A tryptophan sits among the aromatic side chains of this binding site, with a histidine-bearing loop on one side and charged residues on the other. The target is a HEPN domain-containing protein from the Patescibacteria group.

Target sequence: MNKDEAVMVWINGAKRDKKMAEDSFVMKHYDWSLFFWQLVLEKVLKAVLLLREKEIIWTHNLTLLAKRAEITLTEDEMKELNEISTFNIEARYENIKSEFYLKANKKFASSWVIICNKFYKKFIMEIEK

The starting binder, a 63-residue miniprotein: SMSPEEIMKKINEKLAEIAAGKLSEEEKYETTGEIFSLLYELDQFEGTGEKILAVYEELKKLQ

A model of the two together, with the target as the first chain:
């Protein structure tokens, strides 16, 4: 598999997760919607790493991935990515009710979806030259 | 650590539970969340993208 094909594998995975994030939001599973949005950004960043011939780091830390990909981030963007990075862990609680489930209502999720879409567009532009 | 086949079996069982129409709204919500967790596990395997999308289309139909 050549580099361009491998990059597209990551991008197609991200697009699949984006559909998951959008569909789960419509189903009112806001915690899972934010969980899938974290995976979207993670996969796009891994695609950027691969495109730039950087070693893939196996982490959910989006700020670390973006820095390794040599993407410029403001202080505010780092704080936002740090928060989004937590959605992967918080959404996996096994209890019927978790702190994240209660926190991730429609208003909370709607605001973070806007921010996740901003980062999606920012990172995808690094792939589309 | 389940195989993709075992994951799909569990997903299909839960889809069938929703489709049977005997779950309360709370039970449907919980079962749907369990399917999302299984889809996350399935996504860790290569070549499962078409199966994942098919599950999403079925979930949308059952809503």
């Amino acid at each position: 598999m050549n580099k361009d094909e491998a990059v597209m594998v990551w991008i197609n995975g991200a697009k699949r997760d984006k559909k998951m994030a959008e569909d789960s939001f419509v189903m009112k599973h806001y915690d899972w919607s934010l969980f899938f949005w974290q995976l979207v950004l993670e996969k796009v960043l891994k695609a950027v790493l691969l495109l730039r011939e950087k070693e893939i780091i196996w982490t959910h830390n989006l700020t670390l991935l973006a820095k390794r990909a040599e993407i410029t981030l403001t202080e505010d963007e780092m704080k936002e990515l740090n928060e989004i990075s937590t959605f992967n862990i918080e959404a996996r609680y096994e209890n019927i009710k978790s702190e994240f489930y209660l926190k991730a209502n429609k208003k909370f999720a709607s605001s973070w979806v806007i921010i996740c879409n901003k980062f999606y567009k920012k990172f995808i532009m690094e792939i589309e030259k | 650590s389940m195989s993709p086949e075992e994951i799909m079996k569990k997903i299909n069982e839960k889809l069938a539970e929703i489709a049977a129409g005997k779950l309360s709204e709370e039970e449907k919500y919980e079962t749907t969340g369990e399917i999302f967790s299984l889809l996350y596990e399935l996504d860790q395997f290569e070549g499962t993208g078409e199966k994942i999308l098919a599950v999403y289309e079925e979930l949308k139909k059952l809503q």

The binder's second helix lies against the target's H29, W32 and F35, and its third against the target's K19, M20 and D23. Every structure and outcome here comes from computation, with nothing measured at the bench. Residues belong to the binder unless described as the target's.

## Round 1: Y29L+G33M+S37F

My read on Y29L+G33M+S37F is a probable loss in predicted affinity. In the starting design, these second-helix positions face the target's aromatic residues: Y29 rests on its H29 and Y101, G33 grazes its H29 and W32, and S37 touches its W32. The variant cannot be placed reliably, so its contacts and the mutation responsible are unknown.

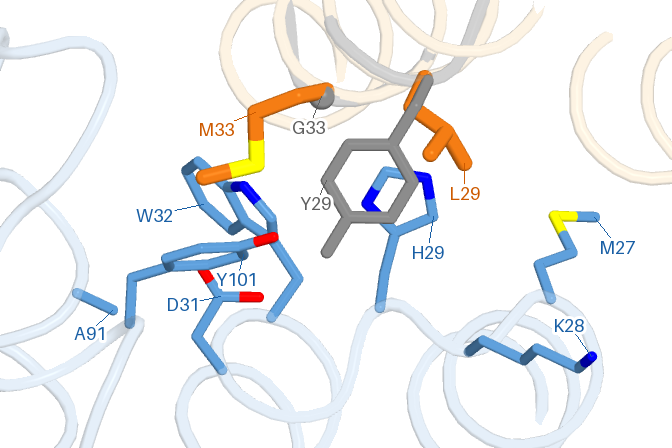
Y29L and G33M on the earlier design's pose, with old side chains gray, new ones orange, and target residues including H29, W32 and Y101 blue. Throughout, dashed lines are the polar contacts of just the one model drawn; the text follows the consensus of the predictions, so the two can differ.

## Round 2: Y29F+G33R+F36M

Relative to the running best, Y29F+G33R+F36M makes the predicted interaction far stronger. Where glycine had no side chain to offer, R33 lies against the target's H29 and Y101, hydrogen-bonds to that histidine and forms a salt bridge with the target's D31. Arginine suits such a spot because its flat, charged tip can meet both rings and carboxylates.

F29 keeps the tyrosine's contacts and adds the target's K28, while M36 retains the target's S24, H29 and W32 but loses its F36. This round cannot divide the credit, and all three mutations enter the running best.

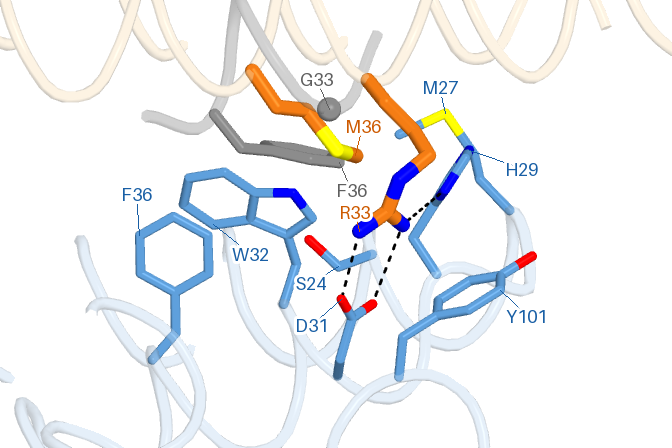
G33R and F36M beside the target's S24, H29, D31, W32, F36 and Y101.

## Round 3: E50D

According to the prediction, the E50D variant binds no differently from the running best. Neither acid makes a lasting contact with the target from this third-helix position, which probably explains why shortening it matters little. E50 stays.

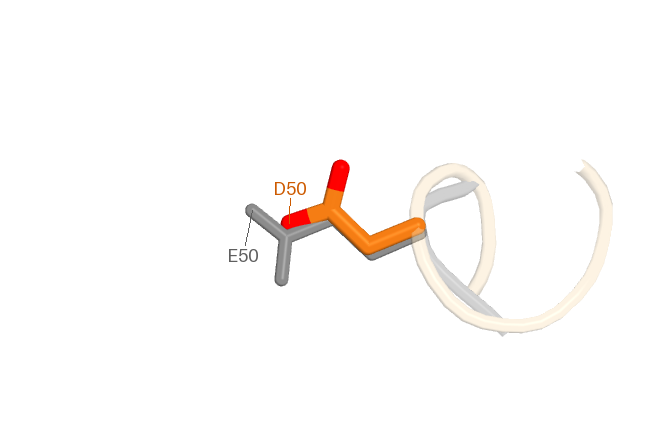
E50D, with no target residue near enough to be drawn.

## Round 4: Y56W

Y56W gives a better binder in the model. On the third helix, Y56 already lies against the target's M20, M27 and F36. Tryptophan keeps these partners and also rests against the target's D23, forming a hydrogen bond with it. The indole's broad face and NH donor plausibly suit a greasy patch with an acid at its edge. W56 joins the running best.

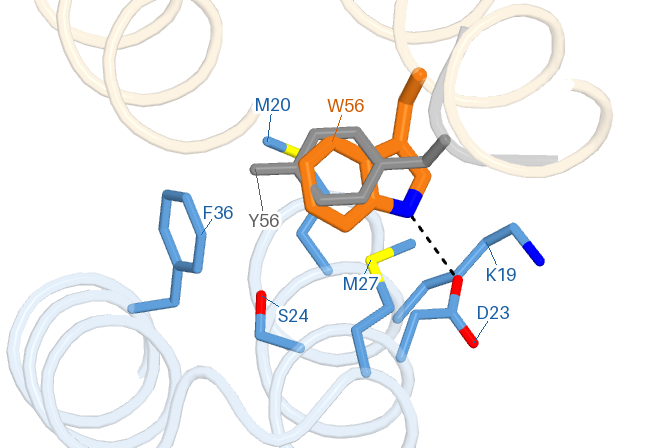
Y56W among the target's M20, D23, M27 and F36.

## Round 5: F29R+L53K+Q63Y

When F29R+L53K+Q63Y is applied, contact with the target should weaken. R29 hydrogen-bonds to the target's Y101 but gives up the phenyl ring's packing on that residue and on the target's K28. K53 leaves the target's K19 and only brushes its R16, bringing a positive charge near both. At the binder's tail, Y63 meets the target's M27 as glutamine did. Lost packing and repulsion are both plausible causes.

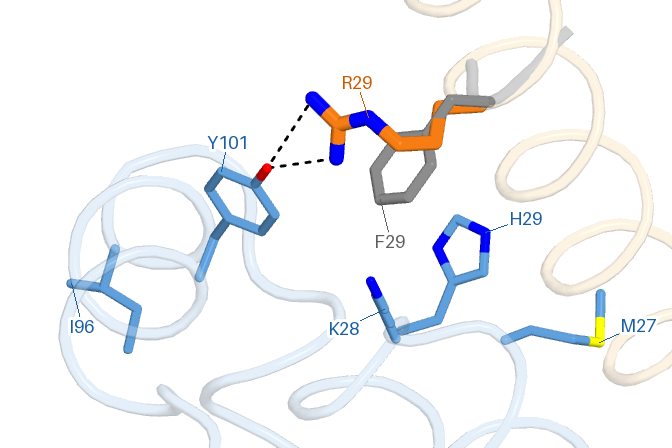
F29R near the target's K28, H29 and Y101.

## Round 6: F29V

For F29V, I read a probable loss in predicted affinity. F29 spans the target's K28, H29 and Y101, whereas valine only skims the histidine. Being hydrophobic is apparently not enough here, since the side chain also needs reach.

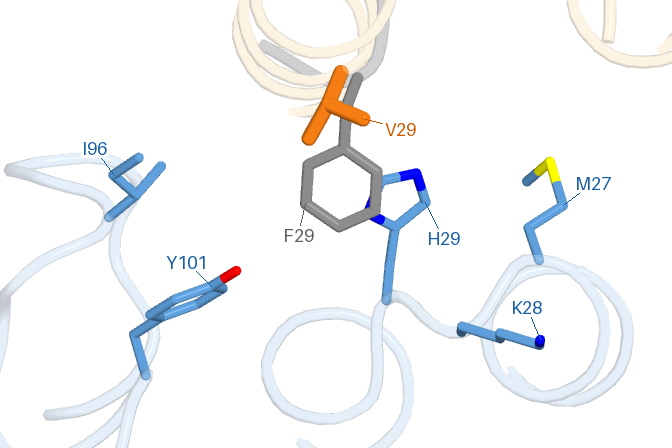
F29V facing the target's K28, H29 and Y101.

## Round 7: E26D+F29Y+R33G

Against the running best, E26D+F29Y+R33G makes the modelled interaction weaker. Position 26 has no regular target partner either way. Y29 still lies on the target's H29 and Y101, and hydrogen-bonds to the backbone of its K28. G33, however, forfeits the hydrogen bond to the target's H29 and the salt bridge to its D31, making it the likeliest cause, though it is not tested alone.

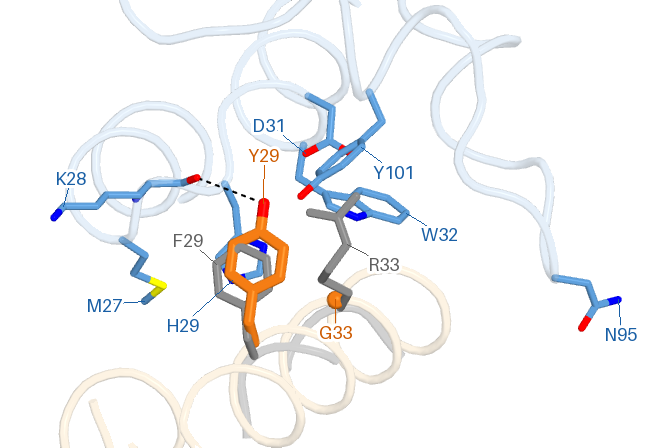
F29Y and R33G near the target's K28, H29, D31, W32 and Y101.

## Round 8: Y40W

The Y40W variant is predicted to bind worse than the running best. On the second helix, Y40 rests against the target's F35 and L39. Tryptophan keeps both and adds the target's W32 and R92, but R33 slips off the target's W32 and M36 off its F36. The larger ring may disturb the neighboring fit, so touching more of the target need not help.

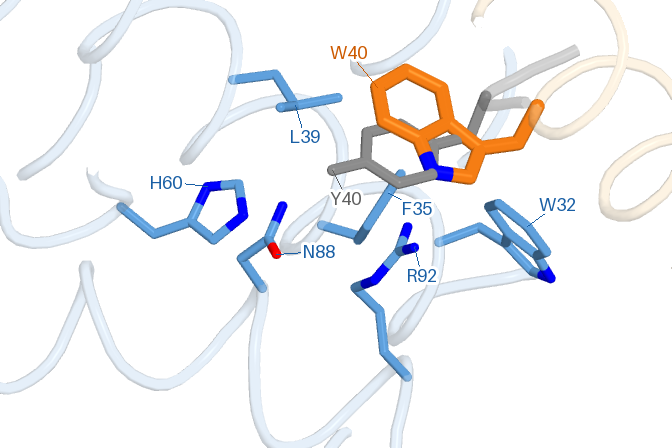
Y40W among the target's W32, F35, L39 and R92.

## Round 9: R33A+Y40R+W56Y

R33A+Y40R+W56Y yields a far worse binder in the prediction, with no dependable bound structure. Alanine cannot reproduce R33's polar bonds, arginine puts a charge where Y40 met the target's nonpolar F35 and L39, and W56Y undoes round 4. Each could contribute.

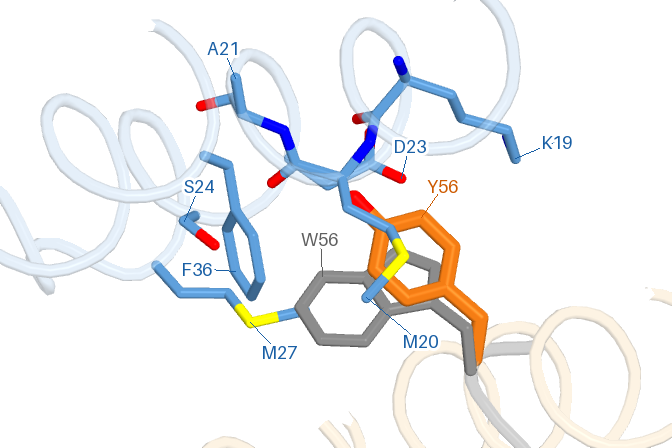
W56Y on the earlier design's pose, near the target's M20, D23, M27 and F36.

## Round 10: L53Q

With L53Q, binding should persist essentially unchanged. Leucine touches the target's K19, while glutamine only grazes its R16, and E57 loses its salt bridge to the target's K19. These contacts appear to contribute little. The running best keeps L53.

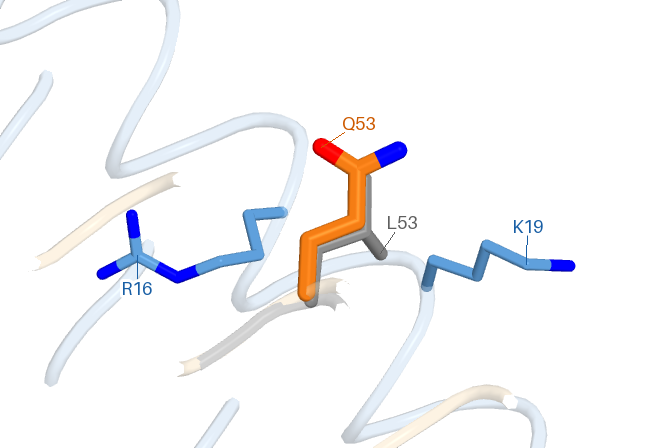
L53Q beside the target's R16 and K19.

## Round 11: R33L

My read on R33L is a large drop in predicted affinity, and the model finds no convincing placement. This single mutation shows how much depends on position 33. Leucine offers nonpolar bulk but cannot bond to the target's H29 or pair with its D31, which suggests that filling the space is insufficient.

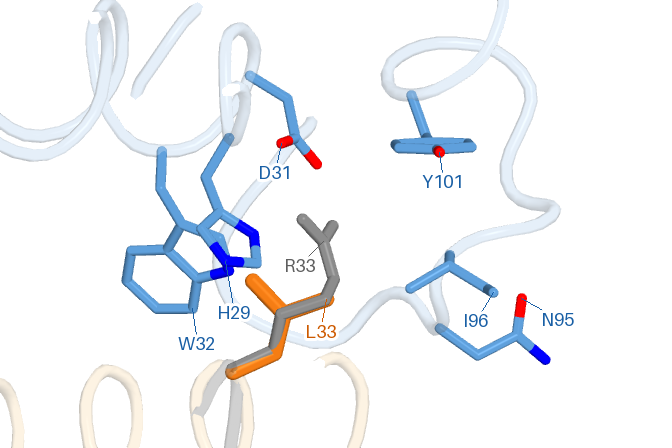
R33L on the earlier design's pose, beside the target's H29, D31, W32 and Y101.

## Round 12: E30Q+D43H+W56D

Relative to the running best, E30Q+D43H+W56D makes the predicted interaction far weaker, leaving the binding arrangement uncertain. E30 has no stable target contact to lose. D43H removes the acid that bridges to the target's R16 and K43. W56D replaces the ring covering the target's M20, M27 and F36 with a small acid near its D23, a likely mismatch, although the effects cannot be separated.

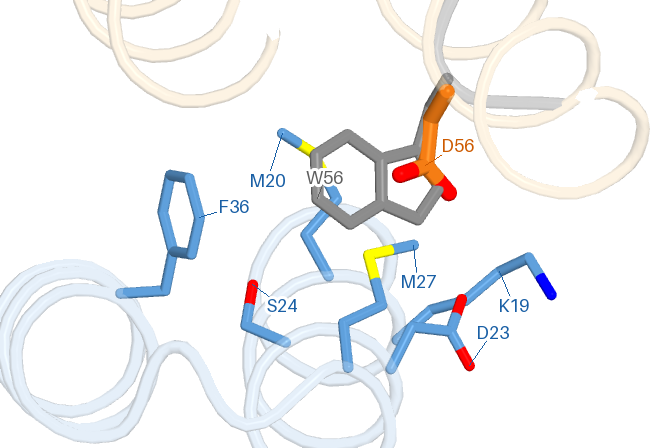
W56D on the earlier design's pose, near the target's M20, D23, M27 and F36.

## Round 13: F29N+R33S+I52D

According to the prediction, the F29N+R33S+I52D variant binds far worse than the running best. No trustworthy complex emerges, so only the old contacts offer clues. Short polar side chains replace both F29 and R33 around the target's H29, and an acid replaces I52, which leans on the target's R16 and M20.

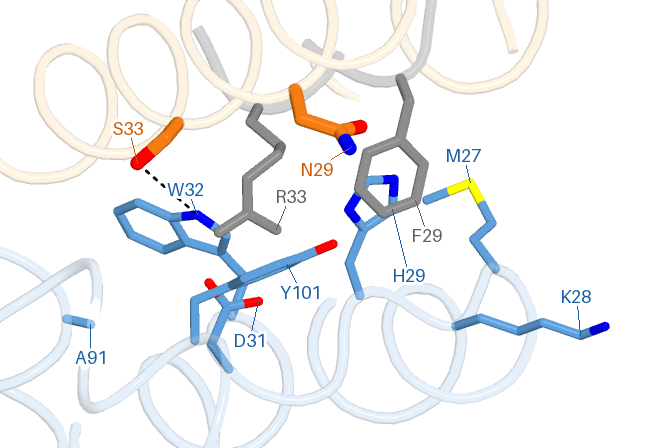
F29N and R33S on the earlier design's pose, near the target's K28, H29, D31 and Y101.

## Round 14: R33S

R33S alone makes a worse binder in the model. Serine hydrogen-bonds to the target's W32 but loses arginine's contacts with the target's H29, D31 and Y101. The penalty is milder than leucine's, perhaps because a small polar group is easier to accommodate beside the target's acid. It also suggests that the other mutations add to the damage in round 13.

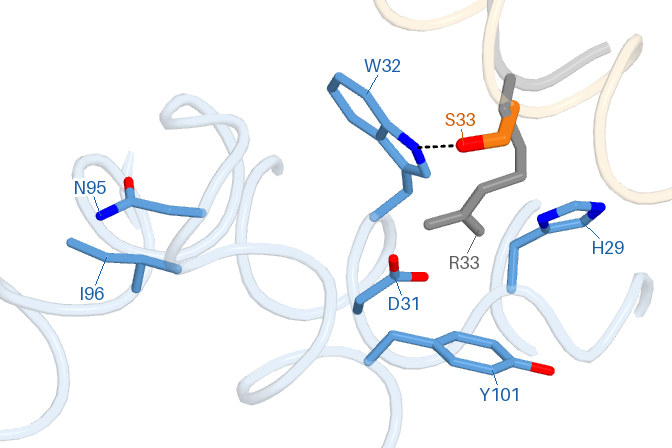
R33S beside the target's H29, D31, W32 and Y101.

## Round 15: F29M+R33Q+E57A

When F29M+R33Q+E57A is applied, binding should weaken sharply. Q33 hydrogen-bonds to the target's H29, D31 and W32 and touches its Y101, but has no charge for a salt bridge. M29 keeps only the target's H29, and A57 drops the salt bridge to its K19. Glutamine's hydrogen bonds apparently cannot offset the combined losses.

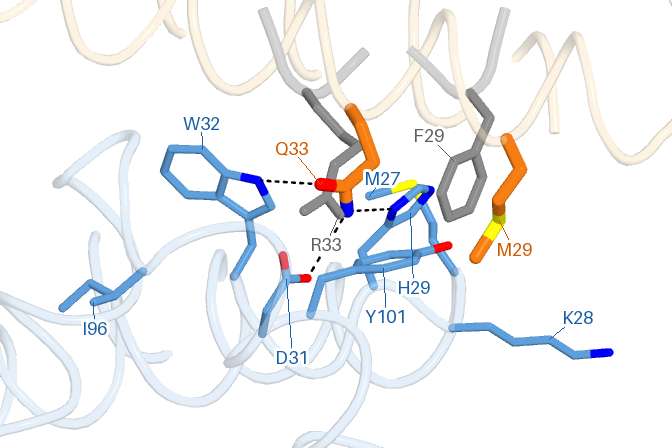
F29M and R33Q near the target's K28, H29, D31, W32 and Y101.

## Round 16: L39V+D43N+I52V

For L39V+D43N+I52V, I read probably no real difference in predicted affinity. Position 39 only brushes the target's M20 either way, and V52 preserves isoleucine's contacts with the target's R16 and M20. N43 trades salt bridges with the target's R16 and K43 for hydrogen bonds to its R16 and D17. It also removes a negative charge near that aspartate, so gains and losses may cancel. None of these mutations is kept.

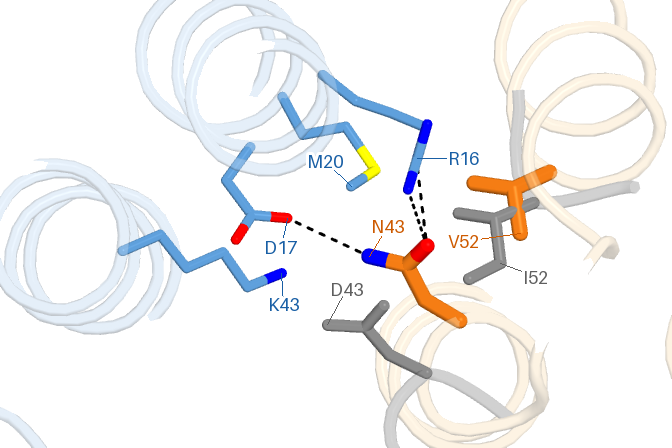
D43N and I52V near the target's R16, D17, M20 and K43.

## Round 17: F29L+Y40S+E57V

Compared with the running best, F29L+Y40S+E57V makes the modelled interaction far weaker, and the variant has no reliable placement. It removes F29's ring from the target's H29 and Y101, Y40's ring from its F35 and L39, and E57's charge from beside its K19. Losing aromatic packing at both spots is a plausible cause.

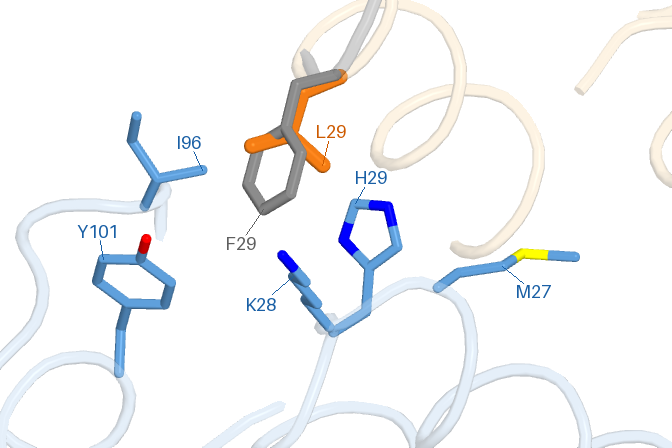
F29L on the earlier design's pose, near the target's K28, H29 and Y101.

## What the target wants

The best design overall comes from round 4 and carries Y29F+G33R+F36M+Y56W. Its interface is modelled with confidence, and it is predicted to bind far better than the start.

Final sequence: SMSPEEIMKKINEKLAEIAAGKLSEEEKFETTREIMSLLYELDQFEGTGEKILAVWEELKKLQ

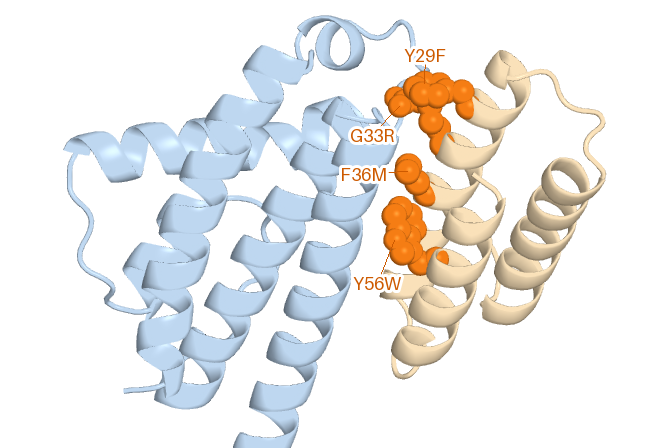
The whole final complex, with the target pale blue, the binder pale orange and side chains that differ from the start as orange spheres.

The predictions favor arginine at position 33, where it lies among the target's H29, W32 and Y101 and pairs with its D31. Next to it, they favor an aromatic ring at 29, broad enough to cover the target's H29 and Y101. Position 56 does best with tryptophan, which covers the target's M20, M27 and F36 while hydrogen-bonding to its D23. At 40, tyrosine suits the target's F35 and L39 better than tryptophan does. M36 sits against the target's W32, but its own contribution is never isolated.

Positions 50 and 53 tolerate the single mutations tried, and 39, 43 and 52 accept conservative changes made together. The predictions argue against a short or nonpolar side chain at 33, a small one at 29, extra bulk at 40 and, less certainly, an acid at 56.